# Sequence changes in a minibinder against a hemerythrin-like protein

A cysteine sits near the middle of the helical face that this binder covers, with histidines, a valine and a methionine nearby. The target is a hemerythrin-like metal-binding protein from Pseudomonadota, and the binder is an 81-residue, three-helix miniprotein. All structures and binding outcomes here are computed, and none is measured.

Target sequence: MLIHWGQRFETGITEIDREHRHLVDLTNSLSASLEKPEPHILQSVFMQLAGYICHHLVSEETLAAHHRVDAALQQRLQQEHQAFVAEIGRLQKKMESDPVHTAQALQACLTDFINHHVLVTDFELAAALPKEHPQRHHEASEAEHRVRTLHGVGGKS

Starting binder: SEEKEEELEEFLEEMKKFWEDLEEILESSDEDDPDKMDEIIKILEKMLKYLKSRPVGEMVGPFVDFLESLLKSLKKRRKKQ

Co-folded model of the target and the binder:
């Protein structure tokens, strides 16, 4: 089953969105190989996941700490990342002995991470972070413009 | 604290370097090339050495376990060539 990339994946933080697109593409590539998972395909997927973990998960935790995101959200981010990495490692150990089951379980693991972490927790993180682009302050309504002025004051910050 | 923030930024930068090195090699189309496999093994060994030299974080332990298992698998496959 293929995951269709679209606006629902866009957090508005360029680096995070790029990395999430990479994970979606990787998951779709694995899904296309489930019936005949060749060992080199699985090895390549685990290698790409090593790179993803190296940069993306650490980056999110660093951003959350730097911007002093709510402590409960920081803890949830760390716990979800730790559980994901542990499961990836557990599956990698089974790659040689049971490649078909490993491919199916890995695809399910990645899909679950996308649905419950990428589309949920990472969006909560993004909402707690400042916008990346310089912003023009546009007055929408009297109540809303006061809130926007406090949060998105590019010229004052 | 600022010392903690600087430590995290340094860690992130090193992880980015490892990721970029891996990604560059993986973009090559020659998947069973022994030279390519040797390069990947070198990068993973270097990454493991770096991670083991640092204070333990919650994600670092499971990541080290994953990389060790991945490295063992690659070396086993390389030996059969």
């Amino acid at each position: 089953m293929l995951i269709h990339w679209g606006q629902r994946f866009e957090t508005g933080i360029t680096e995070i969105d790029r990395e999430h697109r990479h994970l979606v593409d990787l998951t779709n590539s694995l899904s296309a190989s489930l019936e005949k998972p060749e060992p080199h395909i699985l090895q390549s997927v685990f290698m790409q996941l090593a790179g993803y973990i190296c940069h993306h998960l650490v980056s999110e935790e660093t951003l959350a700490a730097h911007h002093r995101v709510d402590a409960a959200l920081q803890q949830r981010l760390q716990q979800e990342h730790q559980a994901f990495v542990a499961e990836i490692g557990r599956l990698q150990k089974k790659m040689e002995s049971d490649p078909v089951h490993t491919a199916q379980a890995l695809q399910a693991c990645l899909t679950d991470f996308i649905n419950h972490h990428v589309l949920v927790t990472d969006f909560e993180l993004a909402a707690a972070l400042p916008k990346e682009h310089p912003q023009r302050h546009h007055e929408a309504s009297e109540a809303e413009h006061r809130v926007r002025t406090l949060h998105g004051v590019g010229g004052k910050s | 604290s600022e010392e903690k923030e600087e430590e995290l930024e340094e860690f992130l930068e090193e992880m980015k370097k490892f990721w970029e090195d891996l990604e560059e090699i993986l973009e090559s189309s020659d998947e069973d090339d022994p030279d390519k496999m040797d390069e990947i093994i070198k990068i993973l060994e270097k990454m493991l050495k770096y991670l083991k030299s640092r204070p333990v974080g919650e994600m670092v332990g499971p990541f080290v376990d994953f990389l060790e298992s991945l490295l063992k698998s690659l070396k086993k496959r390389r030996k059969k060539q």

In the starting model, the binder's helix 1 runs along the target from His66 past Cys54 to Met47. Helix 2 touches target Met47 and Cys54, and helix 3 lays Phe63 and Phe66 against a largely nonpolar patch around target Ile53. Each trial mutates the best design so far. Residues belong to the binder unless marked as the target's.

## Trial 1: Ser69→Gly

Ser69, in helix 3, hydrogen-bonds to target Gln92 and rests against target Lys93. The Ser69→Gly variant is predicted to perform better than the starting design, and the mutation is kept.

Gly69 hydrogen-bonds to target Gln92 through its backbone, and Leu44 now reaches target Met47. Removing the side chain may let the helix settle closer without giving up its polar link.

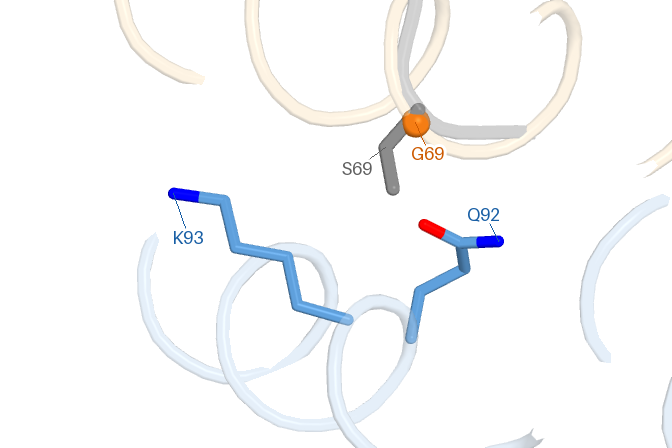
Ser69→Gly beside target Gln92 and Lys93, with the old side chain in gray, the new residue in orange and target residues in blue. Here and below, any dashes link polar atoms that lie close in one sampled model; only those that persist from model to model count as bonds in the text.

## Trial 2: Lys16→Arg/Pro62→Val

Lys16, in helix 1, lies against target His55, while Pro62, in helix 3, contacts target Gln82, Val85 and Ala86. Adding Lys16→Arg/Pro62→Val is expected to weaken binding, so the pair is dropped.

Both new residues keep the old partners. Leu8 gains target Thr62 and Glu58 hydrogen-bonds to target Gln82, which Met59 lets go. These contacts do not explain the decline, and neither mutation can be singled out.

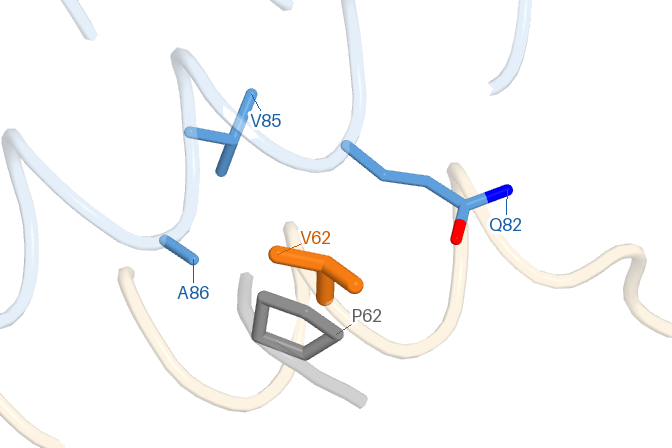
Pro62→Val with target Gln82, Val85 and Ala86.

## Trial 3: Glu5→Val

Glu5, near the start of helix 1, only grazes target His66 and Arg68 in the best design so far. Predicted affinity improves after Glu5→Val, and the mutation is carried forward.

Val5 packs against target Ala65 and His66. Leu8 gains target Thr62 and Glu9 hydrogen-bonds to target His66, although Met59 loses target Gln82. A compact nonpolar group probably suits the alanine methyl and histidine ring better than a mobile carboxylate does.

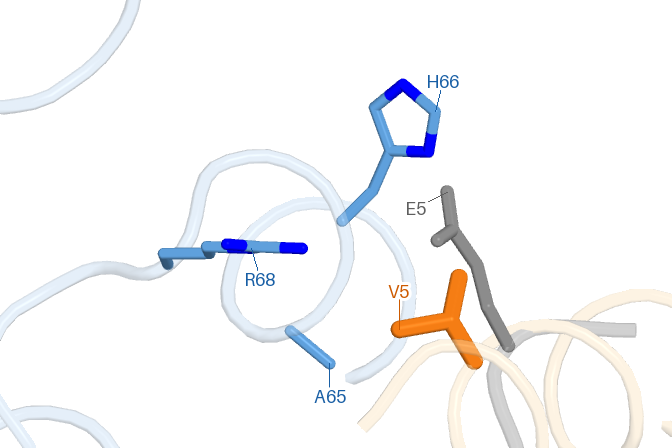
Glu5→Val with target Ala65, His66 and Arg68.

## Trial 4: Glu23→Pro/Leu26→Ile

Both positions are in helix 1, where Glu23 has no lasting target contact and Leu26 touches target Met47. With Glu23→Pro/Leu26→Ile, predicted binding moves downward, and the pair is discarded.

Pro23 also lacks a steady partner, Ile26 contacts target Gln48 instead, and Trp19 picks up target Met47 and Ala50. Proline cannot donate a backbone hydrogen bond and may distort the helix, but its effect is not isolated here.

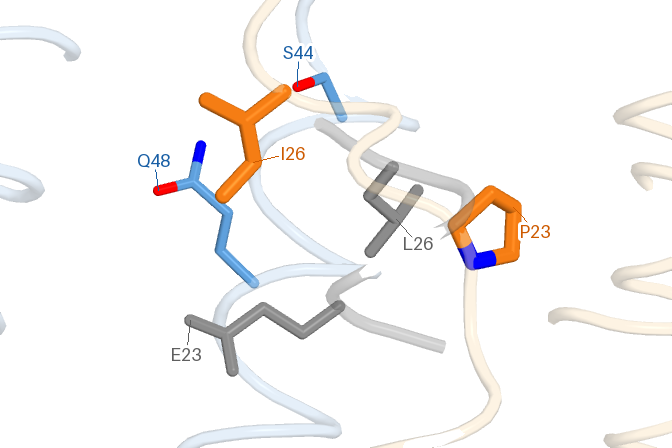
Leu26→Ile and Glu23→Pro with target Ser44 and Gln48, the old binder laid onto the new pose.

## Trial 5: Leu26→Ala

Leu26, still against target Met47, now changes alone. The binder bearing Leu26→Ala is predicted to engage the target about as tightly as the best design so far, which stays in place.

Ala26 makes no steady contact, while Trp19 again reaches target Met47 and Ala50. Either the leucine contributes little or the tryptophan makes up for it.

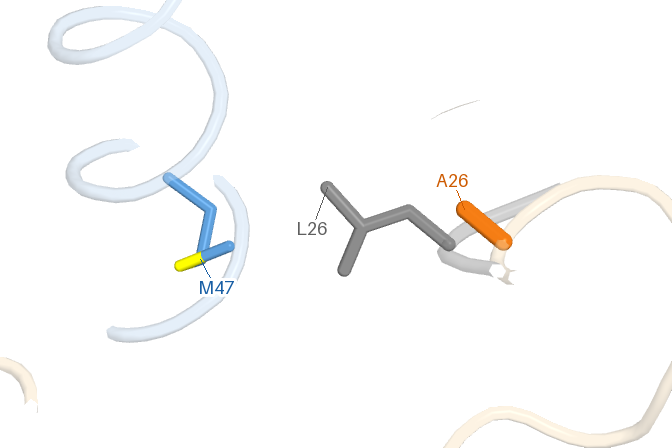
Leu26→Ala with target Met47.

## Trial 6: Glu9→Asp

Glu9, in helix 1, hydrogen-bonds to target His66. The Glu9→Asp variant performs on par with the best design so far in the prediction and is not adopted.

The shorter aspartate only brushes target Thr62 and His66. Met59 regains target Gln82, and Lys76 loses a salt bridge to target Glu96. The hydrogen bond from position 9 seems dispensable, perhaps because water competes for it at the interface edge.

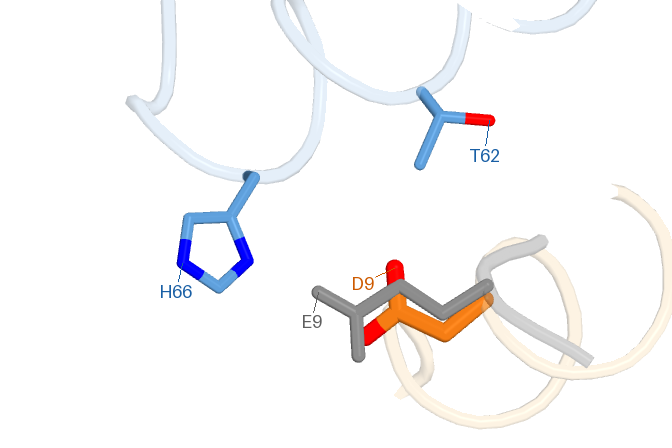
Glu9→Asp with target Thr62 and His66.

## Trial 7: Glu58→Ile

Glu58 sits in the loop before helix 3, against target Gln82. Adding Glu58→Ile should make little difference to predicted binding, so the glutamate stays.

Ile58 spreads across target Gln78, Gln79 and Gln82, and Leu70 gains target Phe46. These polar glutamines probably offer little reward for a hydrophobic side chain, even one that touches more of them.

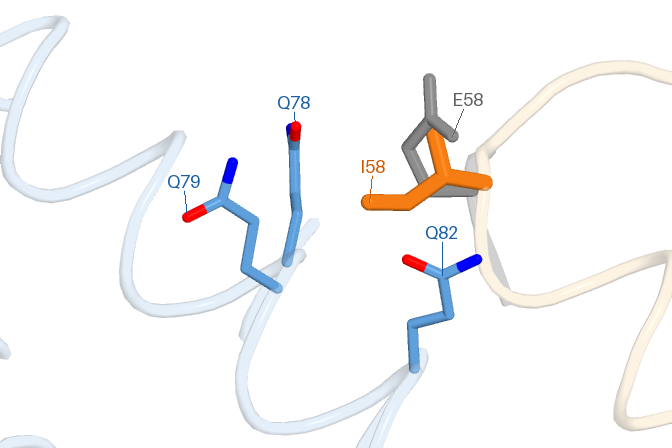
Glu58→Ile with target Gln78, Gln79 and Gln82.

## Trial 8: Leu12→Phe/Leu70→Lys

Leu12, in helix 1, covers target Val58, Ser59 and Thr62. Leu70, in helix 3, contacts target Met47 and Gln92. Predicted affinity falls sharply after Leu12→Phe/Leu70→Lys, and the pair is rejected.

The model finds no reliable placement for this binder, so new contacts cannot be read. Putting a charged lysine against the target's methionine is a plausible cost, though this trial cannot separate the mutations.

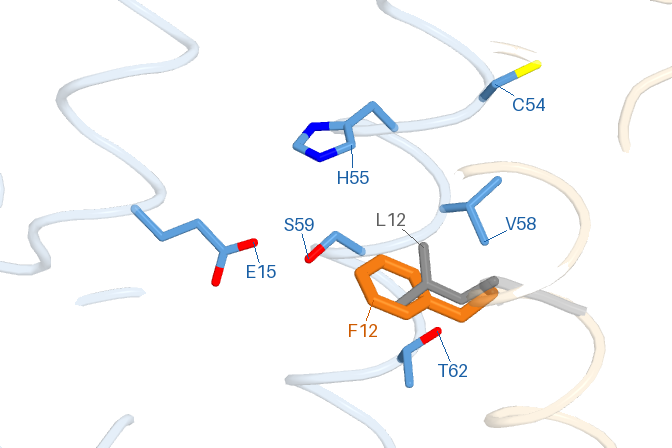
Leu12→Phe with target Cys54, His55, Val58, Ser59 and Thr62, the variant laid onto the earlier design's pose.

## Trial 9: Lys76→His

Lys76, late in helix 3, forms a salt bridge with target Glu96. For Lys76→His, predicted binding shows no clear movement, and the lysine is retained.

His76 finds no stable partner on the target. The bridge is apparently worth little, as is common for charge pairs exposed to water.

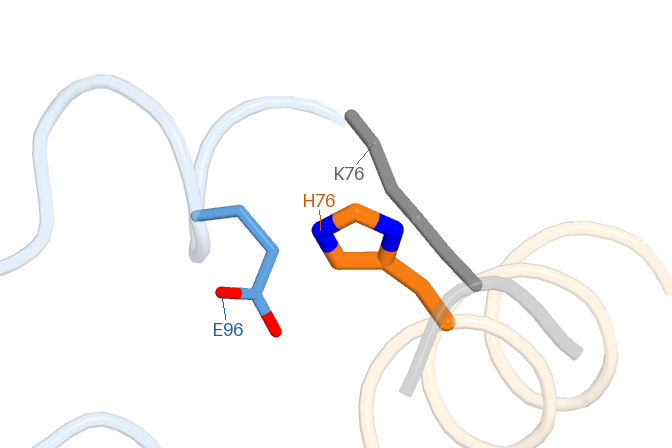
Lys76→His with target Glu96.

## Trial 10: Glu9→Arg/Leu74→Asn

Glu9 hydrogen-bonds to target His66, and Leu74, in helix 3, leans on target Gln43 at the other end of the site. The binder bearing Glu9→Arg/Leu74→Asn is expected to engage the target far less tightly than the best design so far and is set aside.

Arg9 scarcely reaches target His66, Asn74 hydrogen-bonds to target Gln43, and the binder shifts. It gains contacts with target His22, Met47 and Gln48, but Val5, Leu12 and Met59 lose target Ala65, Val58 and Leu57, respectively. Since trial 6 tolerates losing the Glu9 hydrogen bond, the missing leucine is a reasonable suspect, although the charge reversal could also matter.

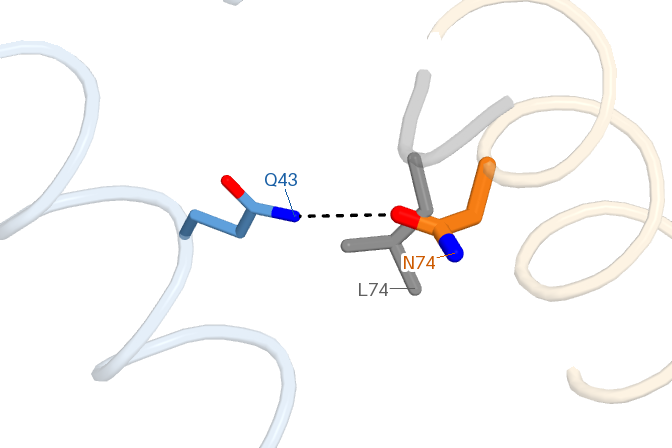
Leu74→Asn with target Gln43.

## Trial 11: Leu12→Arg

Leu12 packs against target Val58, Ser59 and Thr62. The Leu12→Arg variant is computed to perform about as well as the best design so far and does not replace it.

Arg12 keeps those partners and adds a hydrogen bond to target Ser59. Phe66 gains target Leu49 and Leu70 gains target Phe46, while Lys16 leaves target His55. Arginine's hydrocarbon stem can probably stand in for leucine while its charged tip finds polar surroundings.

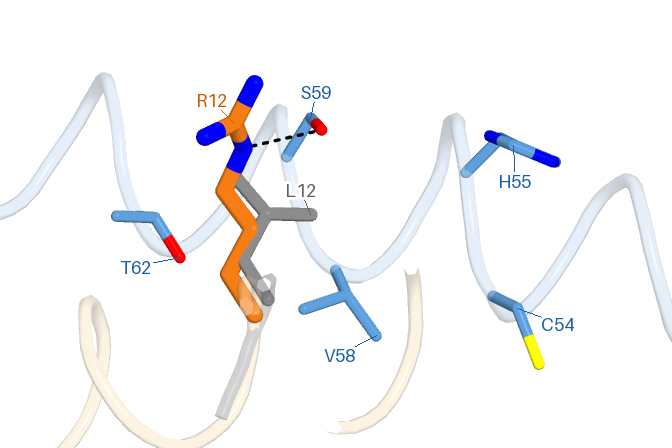
Leu12→Arg with target Cys54, His55, Val58, Ser59 and Thr62.

## Trial 12: Phe11→Tyr/Lys16→Glu

In helix 1, Phe11 contacts target Val58 and Lys16 contacts target His55. Adding Phe11→Tyr/Lys16→Glu is expected to leave binding much the same, and neither mutation is kept.

Tyr11 and Glu16 hold the same partners, while the Lys76 salt bridge disappears. Unless the effects cancel, position 11 accepts a hydroxyl on its ring and position 16 accepts either charge.

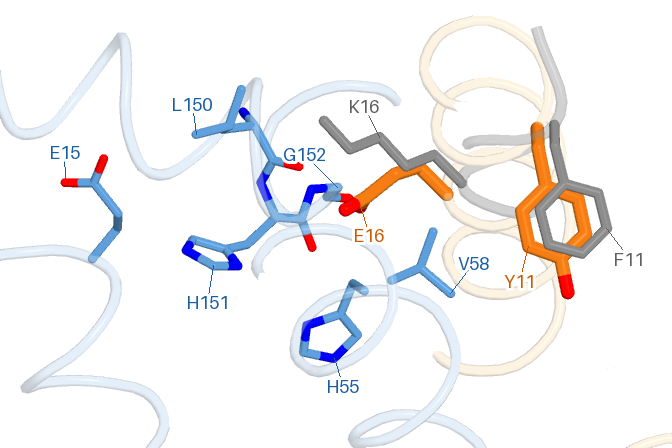
Lys16→Glu and Phe11→Tyr with target Glu15, His55, Val58 and His151.

## Trial 13: Leu70→Val/Leu74→Lys

In helix 3, Leu70 touches target Met47 and Gln92, and Leu74 touches target Gln43. Predicted affinity is greatly reduced after Leu70→Val/Leu74→Lys, so both leucines stay.

Val70 contacts target Gln92, including through a backbone hydrogen bond, but misses target Met47. Lys74 hardly meets target Gln43. The binder shifts, and although Trp19 gains target Met47, Glu9, Leu12 and Lys16 lose target His66, Thr62 and His55, respectively. Together with trials 8 and 10, this suggests that these leucines help seat the whole binder, though neither is changed alone.

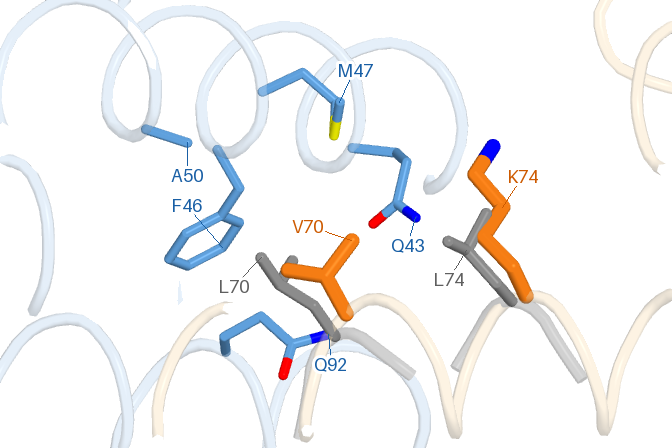
Leu70→Val and Leu74→Lys with target Gln43, Phe46, Met47, Ala50 and Gln92.

## Trial 14: Phe11→Ile

Phe11 lays its ring against target Val58. With Phe11→Ile, the direction of predicted binding is downward, and the mutation is dropped.

Ile11 has no steady target contact. Leu8, Glu9 and Lys16 also lose target Thr62, His66 and His55, respectively, despite gains for Trp19 and Leu70. Since tyrosine keeps the valine contact, the reach of an aromatic ring probably matters more here than hydrophobicity alone.

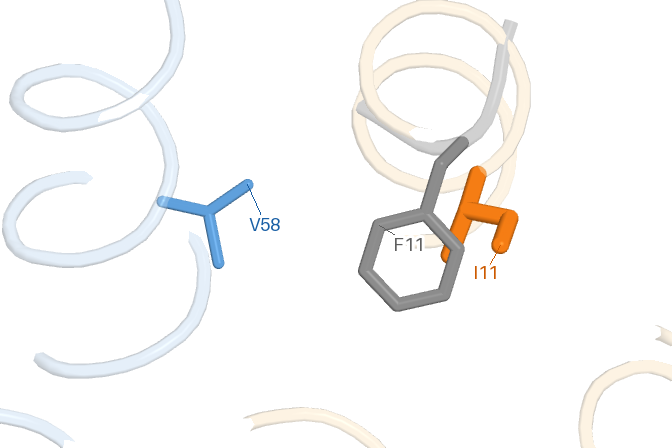
Phe11→Ile with target Val58.

## Trial 15: Leu12→Phe/Glu58→Ser

Leu12 covers target Val58, Ser59 and Thr62, and the loop residue Glu58 touches target Gln82. The binder bearing Leu12→Phe/Glu58→Ser is predicted to engage the target about as tightly as the best design so far, and the pair is not taken up.

Phe12 contacts target His55, Val58 and Ser59, and Ser58 makes a backbone hydrogen bond to target Gln82. Trp19 loses target His55, and the Lys76 salt bridge lapses. Phenylalanine can evidently fit at position 12, which points toward Leu70→Lys as the likelier cause in trial 8.

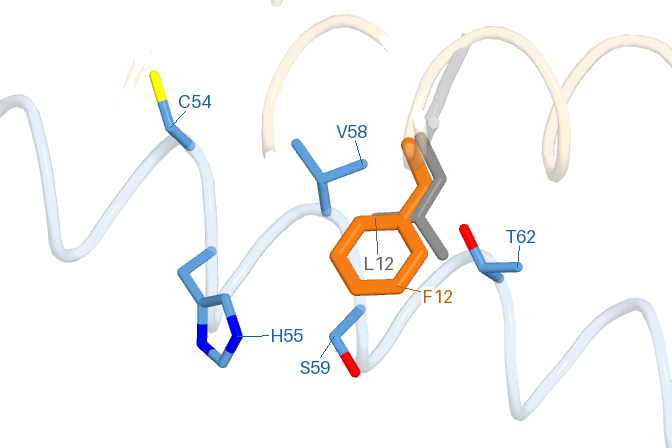
Leu12→Phe with target Cys54, His55, Val58, Ser59 and Thr62.

## Trial 16: Leu8→Met/Trp19→Tyr

In helix 1, Leu8 touches target Thr62, and Trp19 lies over target Gln48, Gly51 and His55. The Leu8→Met/Trp19→Tyr variant is predicted to outperform the best design so far, and both mutations are kept.

Met8 extends across target Glu61, Thr62 and Ala65, while Tyr19 retains target Gly51 and His55. The binder's Met47 gains target Cys54, and Leu70 gains target Phe46. Methionine's flexible reach, the smaller ring, or both may let the helices fit more closely.

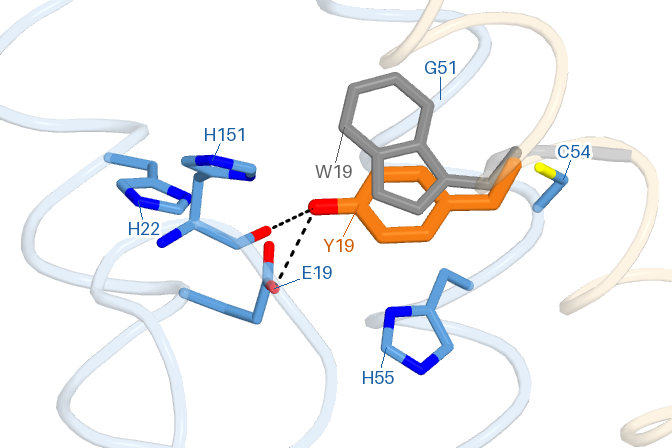
Trp19→Tyr with target Gly51, Cys54 and His55 among the residues drawn, the old binder laid onto the new pose.

## The resulting design

The best design overall carries Glu5→Val/Leu8→Met/Trp19→Tyr/Ser69→Gly. It is predicted to bind far better than the starting design, with a confidently modelled interface.

Final binder: SEEKVEEMEEFLEEMKKFYEDLEEILESSDEDDPDKMDEIIKILEKMLKYLKSRPVGEMVGPFVDFLEGLLKSLKKRRKKQ

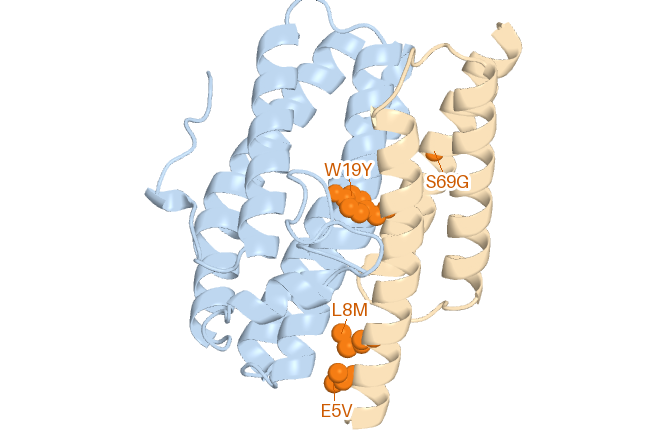
The whole final complex, with the target in pale blue, the binder in pale orange and side chains that differ from the start as orange spheres.

## What the predictions favor

The predictions favor a broad, mostly nonpolar interface. Met15 and Met47 cover target Cys54, while Met59, Pro62, Phe63 and Phe66 fill the surface around target Ile53, Leu57, Val85 and Ile88. Apart from Pro62, these positions are never varied, so their importance is inferred from contacts.

Along helix 1, the models favor a compact nonpolar residue at position 5 against target Ala65 and His66, and an aromatic ring at 11 against target Val58. Methionine at 8 and tyrosine at 19 are favored as a pair. Position 12 accepts leucine, arginine or phenylalanine. Along helix 3, glycine is preferred to serine at 69 beside target Gln92, and leucines are the safest choice at 70 and 74, facing target Met47 and Gln43.

Shorter or polar replacements for those leucines, isoleucine at 11, and the pairs Lys16→Arg/Pro62→Val and Glu23→Pro/Leu26→Ile all accompany weaker predicted binding and are best avoided. The Glu9 hydrogen bond, the Lys76 salt bridge and extra contacts from position 58 appear to count for little.